# Tuning a nanobody against a Legionella anti-anti-sigma factor

The nanobody covers a surface of helices, strands and loops on a putative anti-anti-sigma factor from Legionella. This surface offers positive charges on a helix, a glutamate among nonpolar strand residues, and a partly hydrophobic stretch near the C-terminus. All structures and outcomes here are computed, not measured.

Target sequence: MNKVDFKPDVDLTFKSVVEVRAKLYQTLMDDKTNLFTLDLSSVKHCDSAGLALLIEARKLCKKSNKAFEVIGMPAETQALAEFCGVKSILQAV

Starting nanobody: DVQLQASGGGSVQAGGSLRLSCVASQNVSSFDLLGWYRQVPGSQRERVALIHNDDIYYAGSVEGRFTISRDNAKNSIYLQMNNLKPEDSAVYYCRADSDFIYWGQGTQVTVSS

Predicted complex (target, then binder):
């Protein structure tokens, strides 16, 4: 019962997404459950590359028959998702 | 666009029961995830119960007391809440996922001791 499967503590930006993506993929592939929870509460900054990574993670979970859940999304990141028109894809709790 | 209408909240004494309902504007069998979340002021919305591809997950604090179910004929999902405790007081939101994530508007549950 892994309630938080991945909790990045760096920015989700064009400068960091390659490294974060690699760690995310490894974690997701090692995960034996059908629910994957991503905690963004320690992420300070997110740009459009970061949002693209989150969308990619959701798509990968759907292809892998896993439920995808994002928690702790900072208000600034939620506002960016809304501005970019992807809130309904990522609508974090 | 998909709309979810949550209802069934109310006030109840500890030990009581409530049944929440969430009616979808399209067939609930078209969603790959259905669920109930709850939120108290000042806290993040927390998972209560999920149905994902016939697998059911409960938060530990509600397991054995709450039951999530769906009724495809009525385009509805339900949360049967038994043996309610004051700490179960929250706004309860239903969730449905397809290409997008949809949320109901919430229904208040208040459990008094």
């Amino acid at each position: 019962m892994n309630k938080v499967d991945f909790k990045p503590d760096v920015d989700l930006t064009f400068k960091s997404v390659v490294e974060v993506r690699a760690k995310l993929y490894q974690t997701l592939m090692d995960d034996k459950t059908n629910l994957f929870t991503l905690d963004l509460s320690s992420v300070k900054h997110c740009d459009s590359a970061g949002l693209a990574l989150l969308i990619e993670a959701r798509k990968l979970c759907k292809k892998s028959n896993k439920a995808f859940e994002v928690i702790g999304m900072p208000a600034e990141t939620q506002a960016l998702a809304e501005f970019c028109g992807v809130k309904s894809i990522l609508q974090a709790v | 666009d998909v709309q979810l209408q949550a209802s069934g909240g109310g006030s109840v004494q500890a030990g009581g029961s409530l049944r929440l309902s969430c009616v979808a504007s399209q067939n609930v069998s078209s969603f790959d995830l259905l669920g109930w979340y709850r939120q108290v002021p000042g806290s993040q919305r927390e998972r209560v119960a999920l149905i994902h591809n016939d697998d059911i997950y409960y938060a530990g604090s509600v397991e054995g007391r709450f039951t999530i179910s769906r009724d495809n004929a009525k385009n509805s999902i339900y949360l049967q809440m038994n043996n309610l405790k004051p700490e179960d007081s929250a706004v309860y939101y239903c969730r449905a996922d397809s290409d997008f994530i949809y949320w109901g508007q919430g229904t208040q549950v208040t459990v008094s001791s």

Residues are numbered sequentially along each chain, not by an antibody scheme. Initially, the binder's CDR1 and CDR2 loops meet the target around L35 and K62 to A67, its framework reaches target E69 and V93, and CDR3 lies against target R58, K62 and S88 to Q91. Each variant is made from, and compared with, the reference: the best design so far. All replacements are in the binder.

## Y57D/R95K

After Y57D/R95K, the binder is predicted to hold the target far more tightly than the starting design does. In CDR2, Y57 only grazes target N34, whereas D57 lies against target M1 and forms a salt bridge with K3. In CDR3, the lysine hydrogen-bonds to target Q91 instead of the F68 backbone, and binder D97 gains a salt bridge to target R58. Better charge pairing plausibly helps, though neither replacement is tested alone. Both carry forward into the new reference.

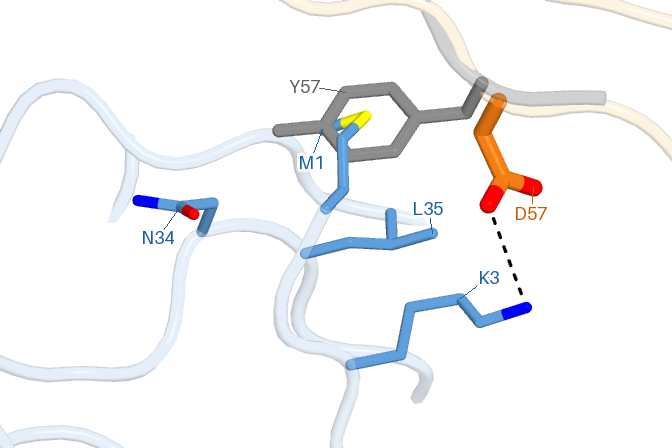
Y57D beside target M1, K3, N34 and L35, with the old side chain gray, the new one orange and target residues blue. Throughout, dashed lines are the polar contacts of just the one model drawn; the discussion ignores those that don't recur across predictions.

## K95N/I101Y

The predicted grip of the K95N/I101Y variant loosens sharply. In the reference, binder K95 hydrogen-bonds to target Q91, while binder I101 rests against target I89 and Q91 and bonds backbone to backbone with S88. The variant cannot be placed reliably, so its contacts are unknown. Asparagine may be too short, or tyrosine too bulky.

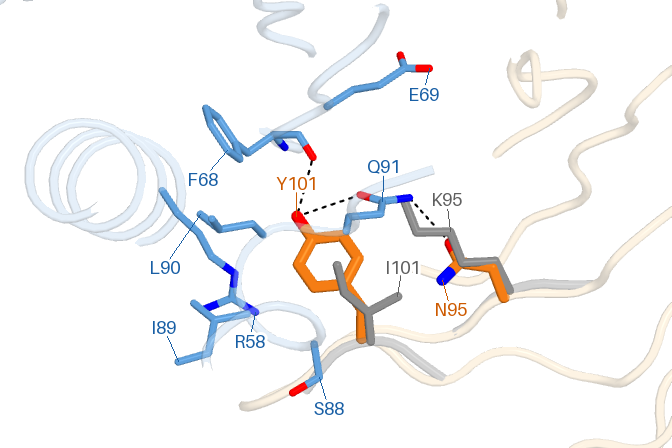
K95N/I101Y with target F68, E69 and S88 to Q91.

## D55N/D99Q

D55N/D99Q is computed to be unfavorable for binding. Both replacements remove a negative charge. Binder residue 55, in CDR2, shifts from target M1 to N34, and binder L50 and D57 also leave M1. Binder residue 99 keeps its backbone hydrogen bond to target R58, although glutamine may be less attracted to that basic region.

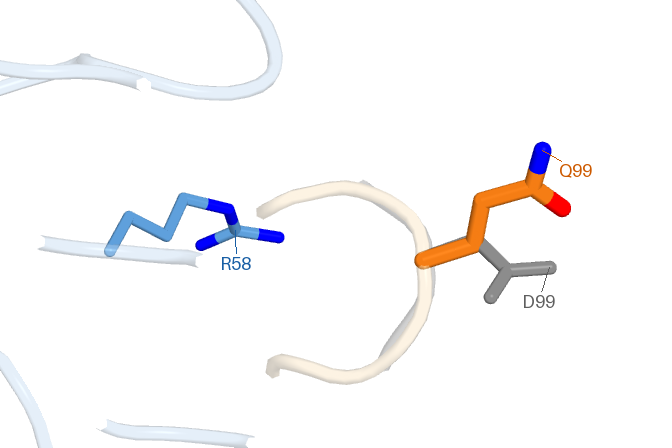
D99Q next to target R58.

## D32E/I101T

With D32E/I101T, the modelled hold is much looser than the reference's. The longer acid in CDR1 preserves the salt bridge to target K62. Binder T101 adds a hydrogen bond to the target's S88 backbone but loses contact with I89, suggesting that a polar bond is poor compensation for nonpolar packing here. Binder D97 also loses its bridge to target K62.

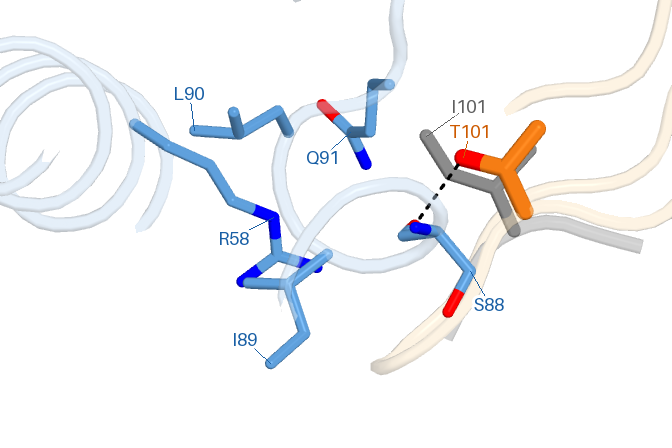
I101T with target R58 and S88 to Q91.

## D97L/D99W

The grip of D97L/D99W is expected to slacken greatly. In the reference, binder D97 pairs with target R58 and K62, and the backbone of binder D99 bonds to R58. No dependable bound arrangement emerges for the variant. Hydrophobic side chains cannot form salt bridges and probably suit this charged helix poorly.

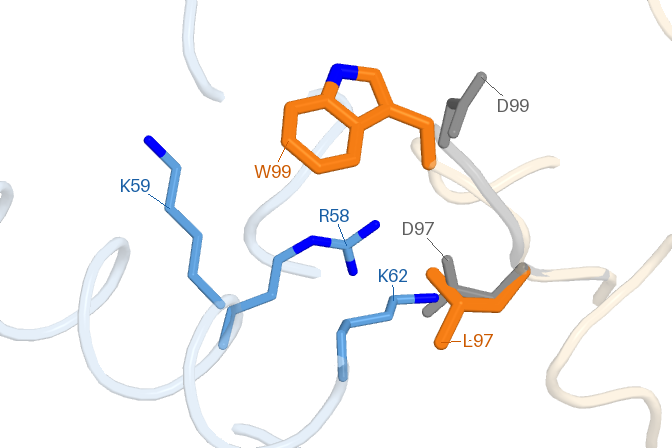
D97L/D99W laid onto the reference's pose, near target R58, K59 and K62.

## S98H/I101L

S98H/I101L is strongly unfavorable in the prediction. Binder residue 98 bonds to target R58 and K62 through its backbone, and histidine preserves this. Binder L101 keeps the backbone bond to target S88 but no longer rests on I89 or Q91. Leucine branches farther from the backbone than isoleucine, so shape may matter even at equal size.

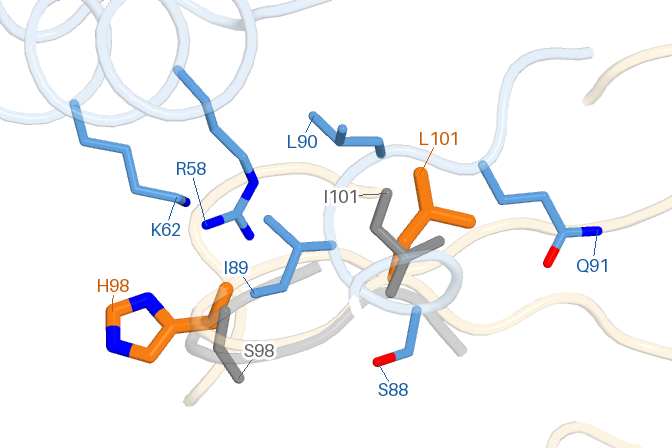
S98H/I101L with target R58, K62 and S88 to Q91.

## N53R/D97S

After N53R/D97S, the binder is predicted to hold on far more loosely than the reference. In CDR2, R53 retains the hydrogen bond to target N65 and adds packing there. Binder S97, however, has no lasting partner where aspartate bridges target R58 and K62. That loss is the likelier cause, and a new salt bridge from binder K95 to target E69 does not rescue the variant.

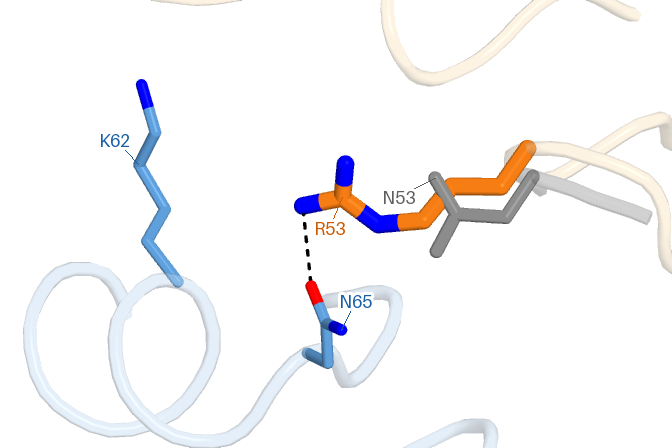
N53R beside target K62 and N65.

## L50Y/I101L

The computed grip of L50Y/I101L weakens greatly. In CDR2, tyrosine trades leucine's contact with target M1 for packing against L35 and a hydrogen bond to N34. Meanwhile, binder D57 loses its salt bridge to target K3, and binder L101 again lets go of target I89 and Q91. Either loss could outweigh the gains.

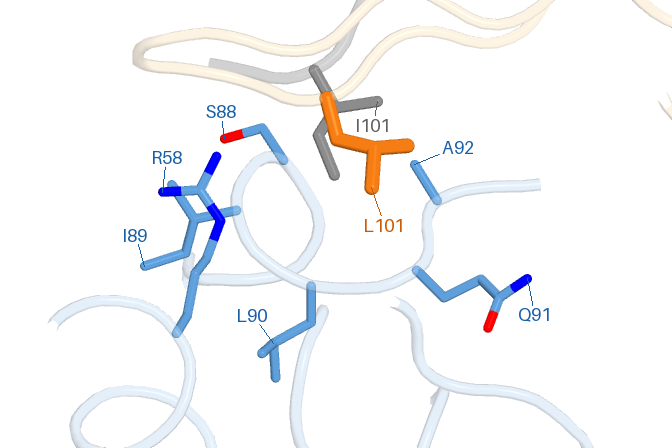
I101L with target R58 and S88 to A92.

## D55F/F100N

D55F/F100N is predicted to be favorable for binding. Where binder D55 touches target M1, F55 lies against N2, N34 and L35, and binder L50 also settles onto L35. The ring plausibly helps cover this partly nonpolar patch. In CDR3, N100 gives up phenylalanine's contact with target I89 but hydrogen-bonds to S88, while binder R47 gains a hydrogen bond to target T37. The replacements' contributions cannot be separated, and both carry forward, joining Y57D/R95K in the reference.

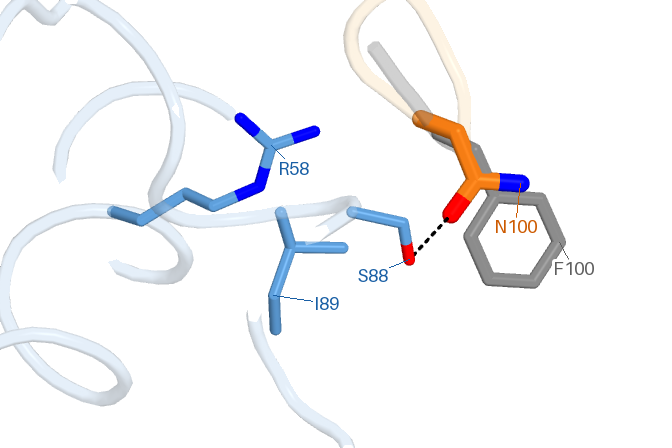
F100N beside target R58, S88 and I89.

## F55S/D97Q

With F55S/D97Q, the expected hold is much weaker than the new reference's. The small serine leaves target N2, N34 and L35 and merely brushes M1. The neutral glutamine forfeits the salt bridges to target R58 and K62, scarcely reaching F68. Packing and charge pairing disappear together, so both may contribute.

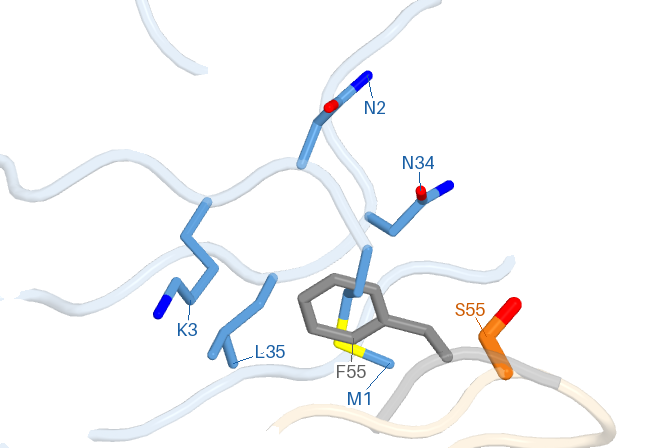
F55S with target M1 to K3, N34 and L35.

## K95Y/D97E

The modelled grip of K95Y/D97E loosens drastically. In this reference, binder K95 pairs with target E69, and binder D97 with target R58 and K62. The variant yields no trustworthy complex to inspect. Tyrosine removes a positive charge, while glutamate keeps the negative one but may hold it too far out.

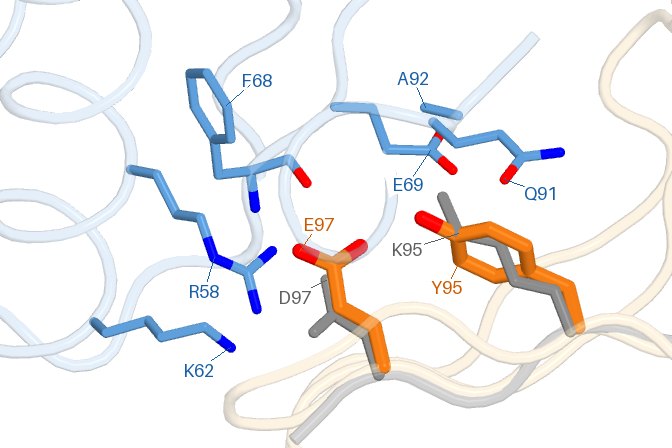
K95Y/D97E overlaid on the reference's pose, with target R58, K62, E69 and Q91.

## N53T/I101L

N53T/I101L is computed to be highly unfavorable. Binder T53 loses asparagine's hydrogen bond to target N65. Binder L101 still touches target Q91 but loses I89, L90 and the backbone bond to S88. Framework Y37 also parts from target E69, suggesting that the disturbance spreads beyond the replaced residues.

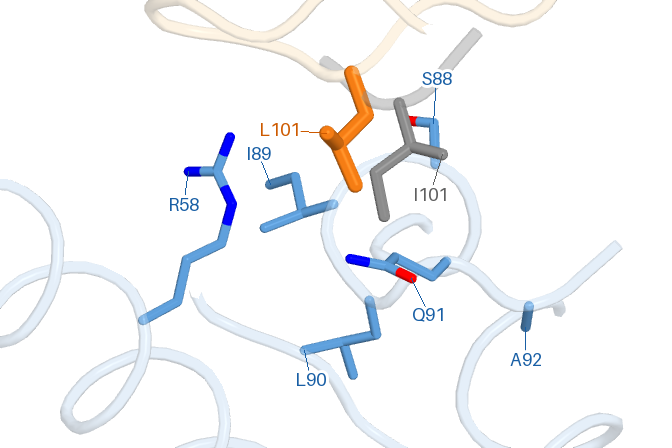
I101L near target S88, I89, L90 and Q91.

## H52Q/F55Y

After H52Q/F55Y, the binder is expected to hold on far less tightly than the reference. Binder H52 normally lies along target N65, K66 and A67 and bonds to the N65 backbone, while binder F55 covers target N2, N34 and L35. The variant's placement is too uncertain for contacts to explain the result. Losing the histidine ring or accommodating tyrosine's hydroxyl could each be costly.

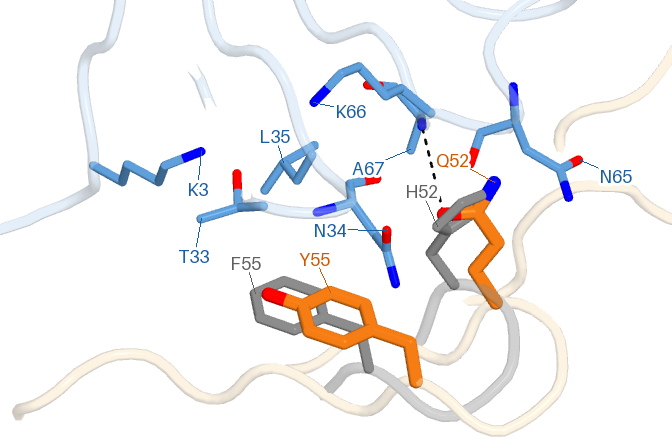
H52Q/F55Y laid onto the reference's pose, beside target N34, L35 and N65 to A67.

## F55D/K95R

The predicted grip of F55D/K95R, which restores two starting residues, loosens greatly. Binder D55 returns to target M1, abandoning the patch around L35. Binder R95 bonds to the target's F68 backbone in place of lysine's salt bridge with E69. Arginine and lysine thus find different partners despite equal charge, though the lost phenylalanine may account for much of the decline.

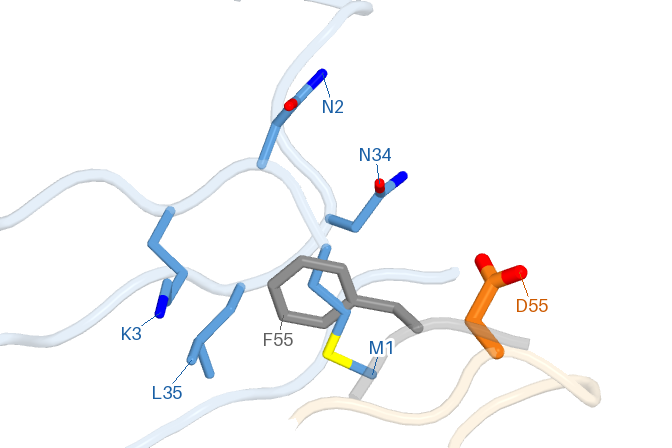
F55D with target M1 to K3, N34 and L35.

## L33I/I101L

L33I/I101L is very unfavorable for modelled binding. In CDR1, residue 33 moves from target E69 to A67, and binder Y37 loses its hydrogen bond to E69. Binder L101 keeps target S88 and Q91 but loses I89 and L90. Both replacements only move a branch point, which suggests that the fit depends on side-chain shape.

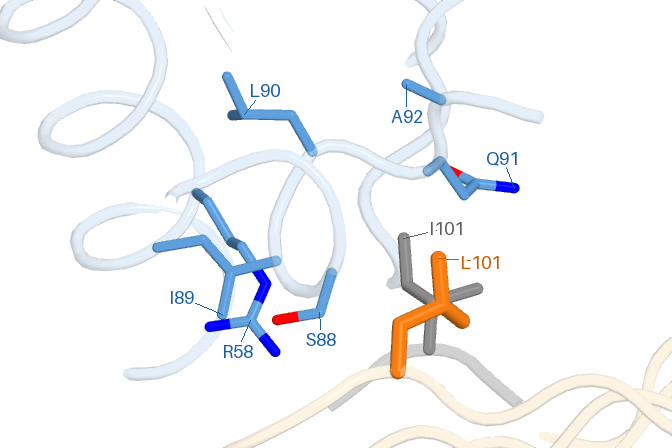
I101L alongside target R58 and S88 to A92.

## L50E/I101W

With L50E/I101W, the computed hold is far looser than the reference's. Binder L50 otherwise rests on target L35, and binder I101 on target I89 to Q91. No reliable binding geometry is found for the variant. Placing a charge against a leucine is probably costly, and tryptophan may be too large for the space isoleucine fills.

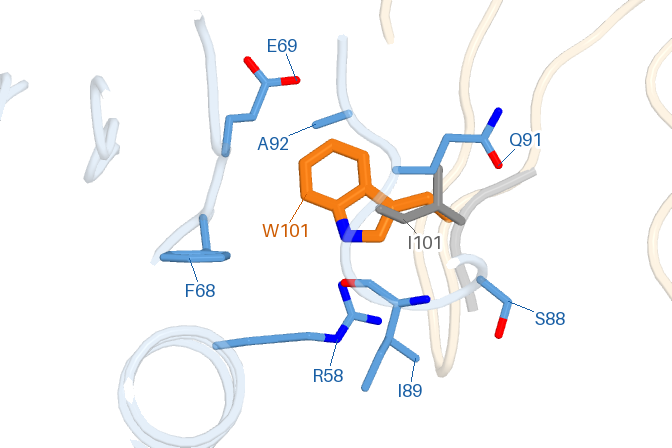
I101W, with the variant overlaid on the reference's pose, near target S88, I89, Q91 and A92.

## What this target wants from a binder

The best design overall is Y57D/R95K/D55F/F100N, predicted to bind far better than the start, with a confidently modelled interface.

Final sequence: DVQLQASGGGSVQAGGSLRLSCVASQNVSSFDLLGWYRQVPGSQRERVALIHNDFIDYAGSVEGRFTISRDNAKNSIYLQMNNLKPEDSAVYYCKADSDNIYWGQGTQVTVSS

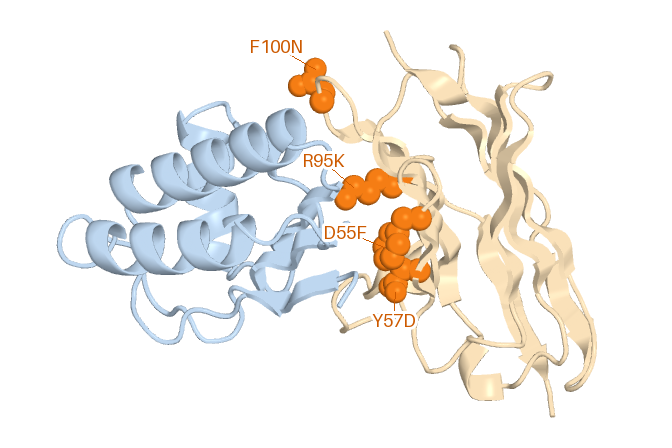
The whole final complex, with the target pale blue, the binder pale orange and side chains that differ from the start as orange spheres.

The predictions favor complementary charges: binder D97 facing target R58 and K62, binder D57 facing K3, and binder K95 facing E69. They also favor well-fitted nonpolar side chains, with binder F55 and L50 over target L35 and binder I101 against target I89 to Q91. Polar contacts complete the interface, from binder H52 and N53 to target N65 and from binder N100 to target S88.

The predictions argue against removing the charge at binder position 97, putting a small polar residue at 55, or replacing I101, even with leucine. Because replacements always come in pairs, these preferences are inferences. They are best supported at 97 and 101, where every variant that gives up the aspartate or the isoleucine is predicted to bind far more weakly.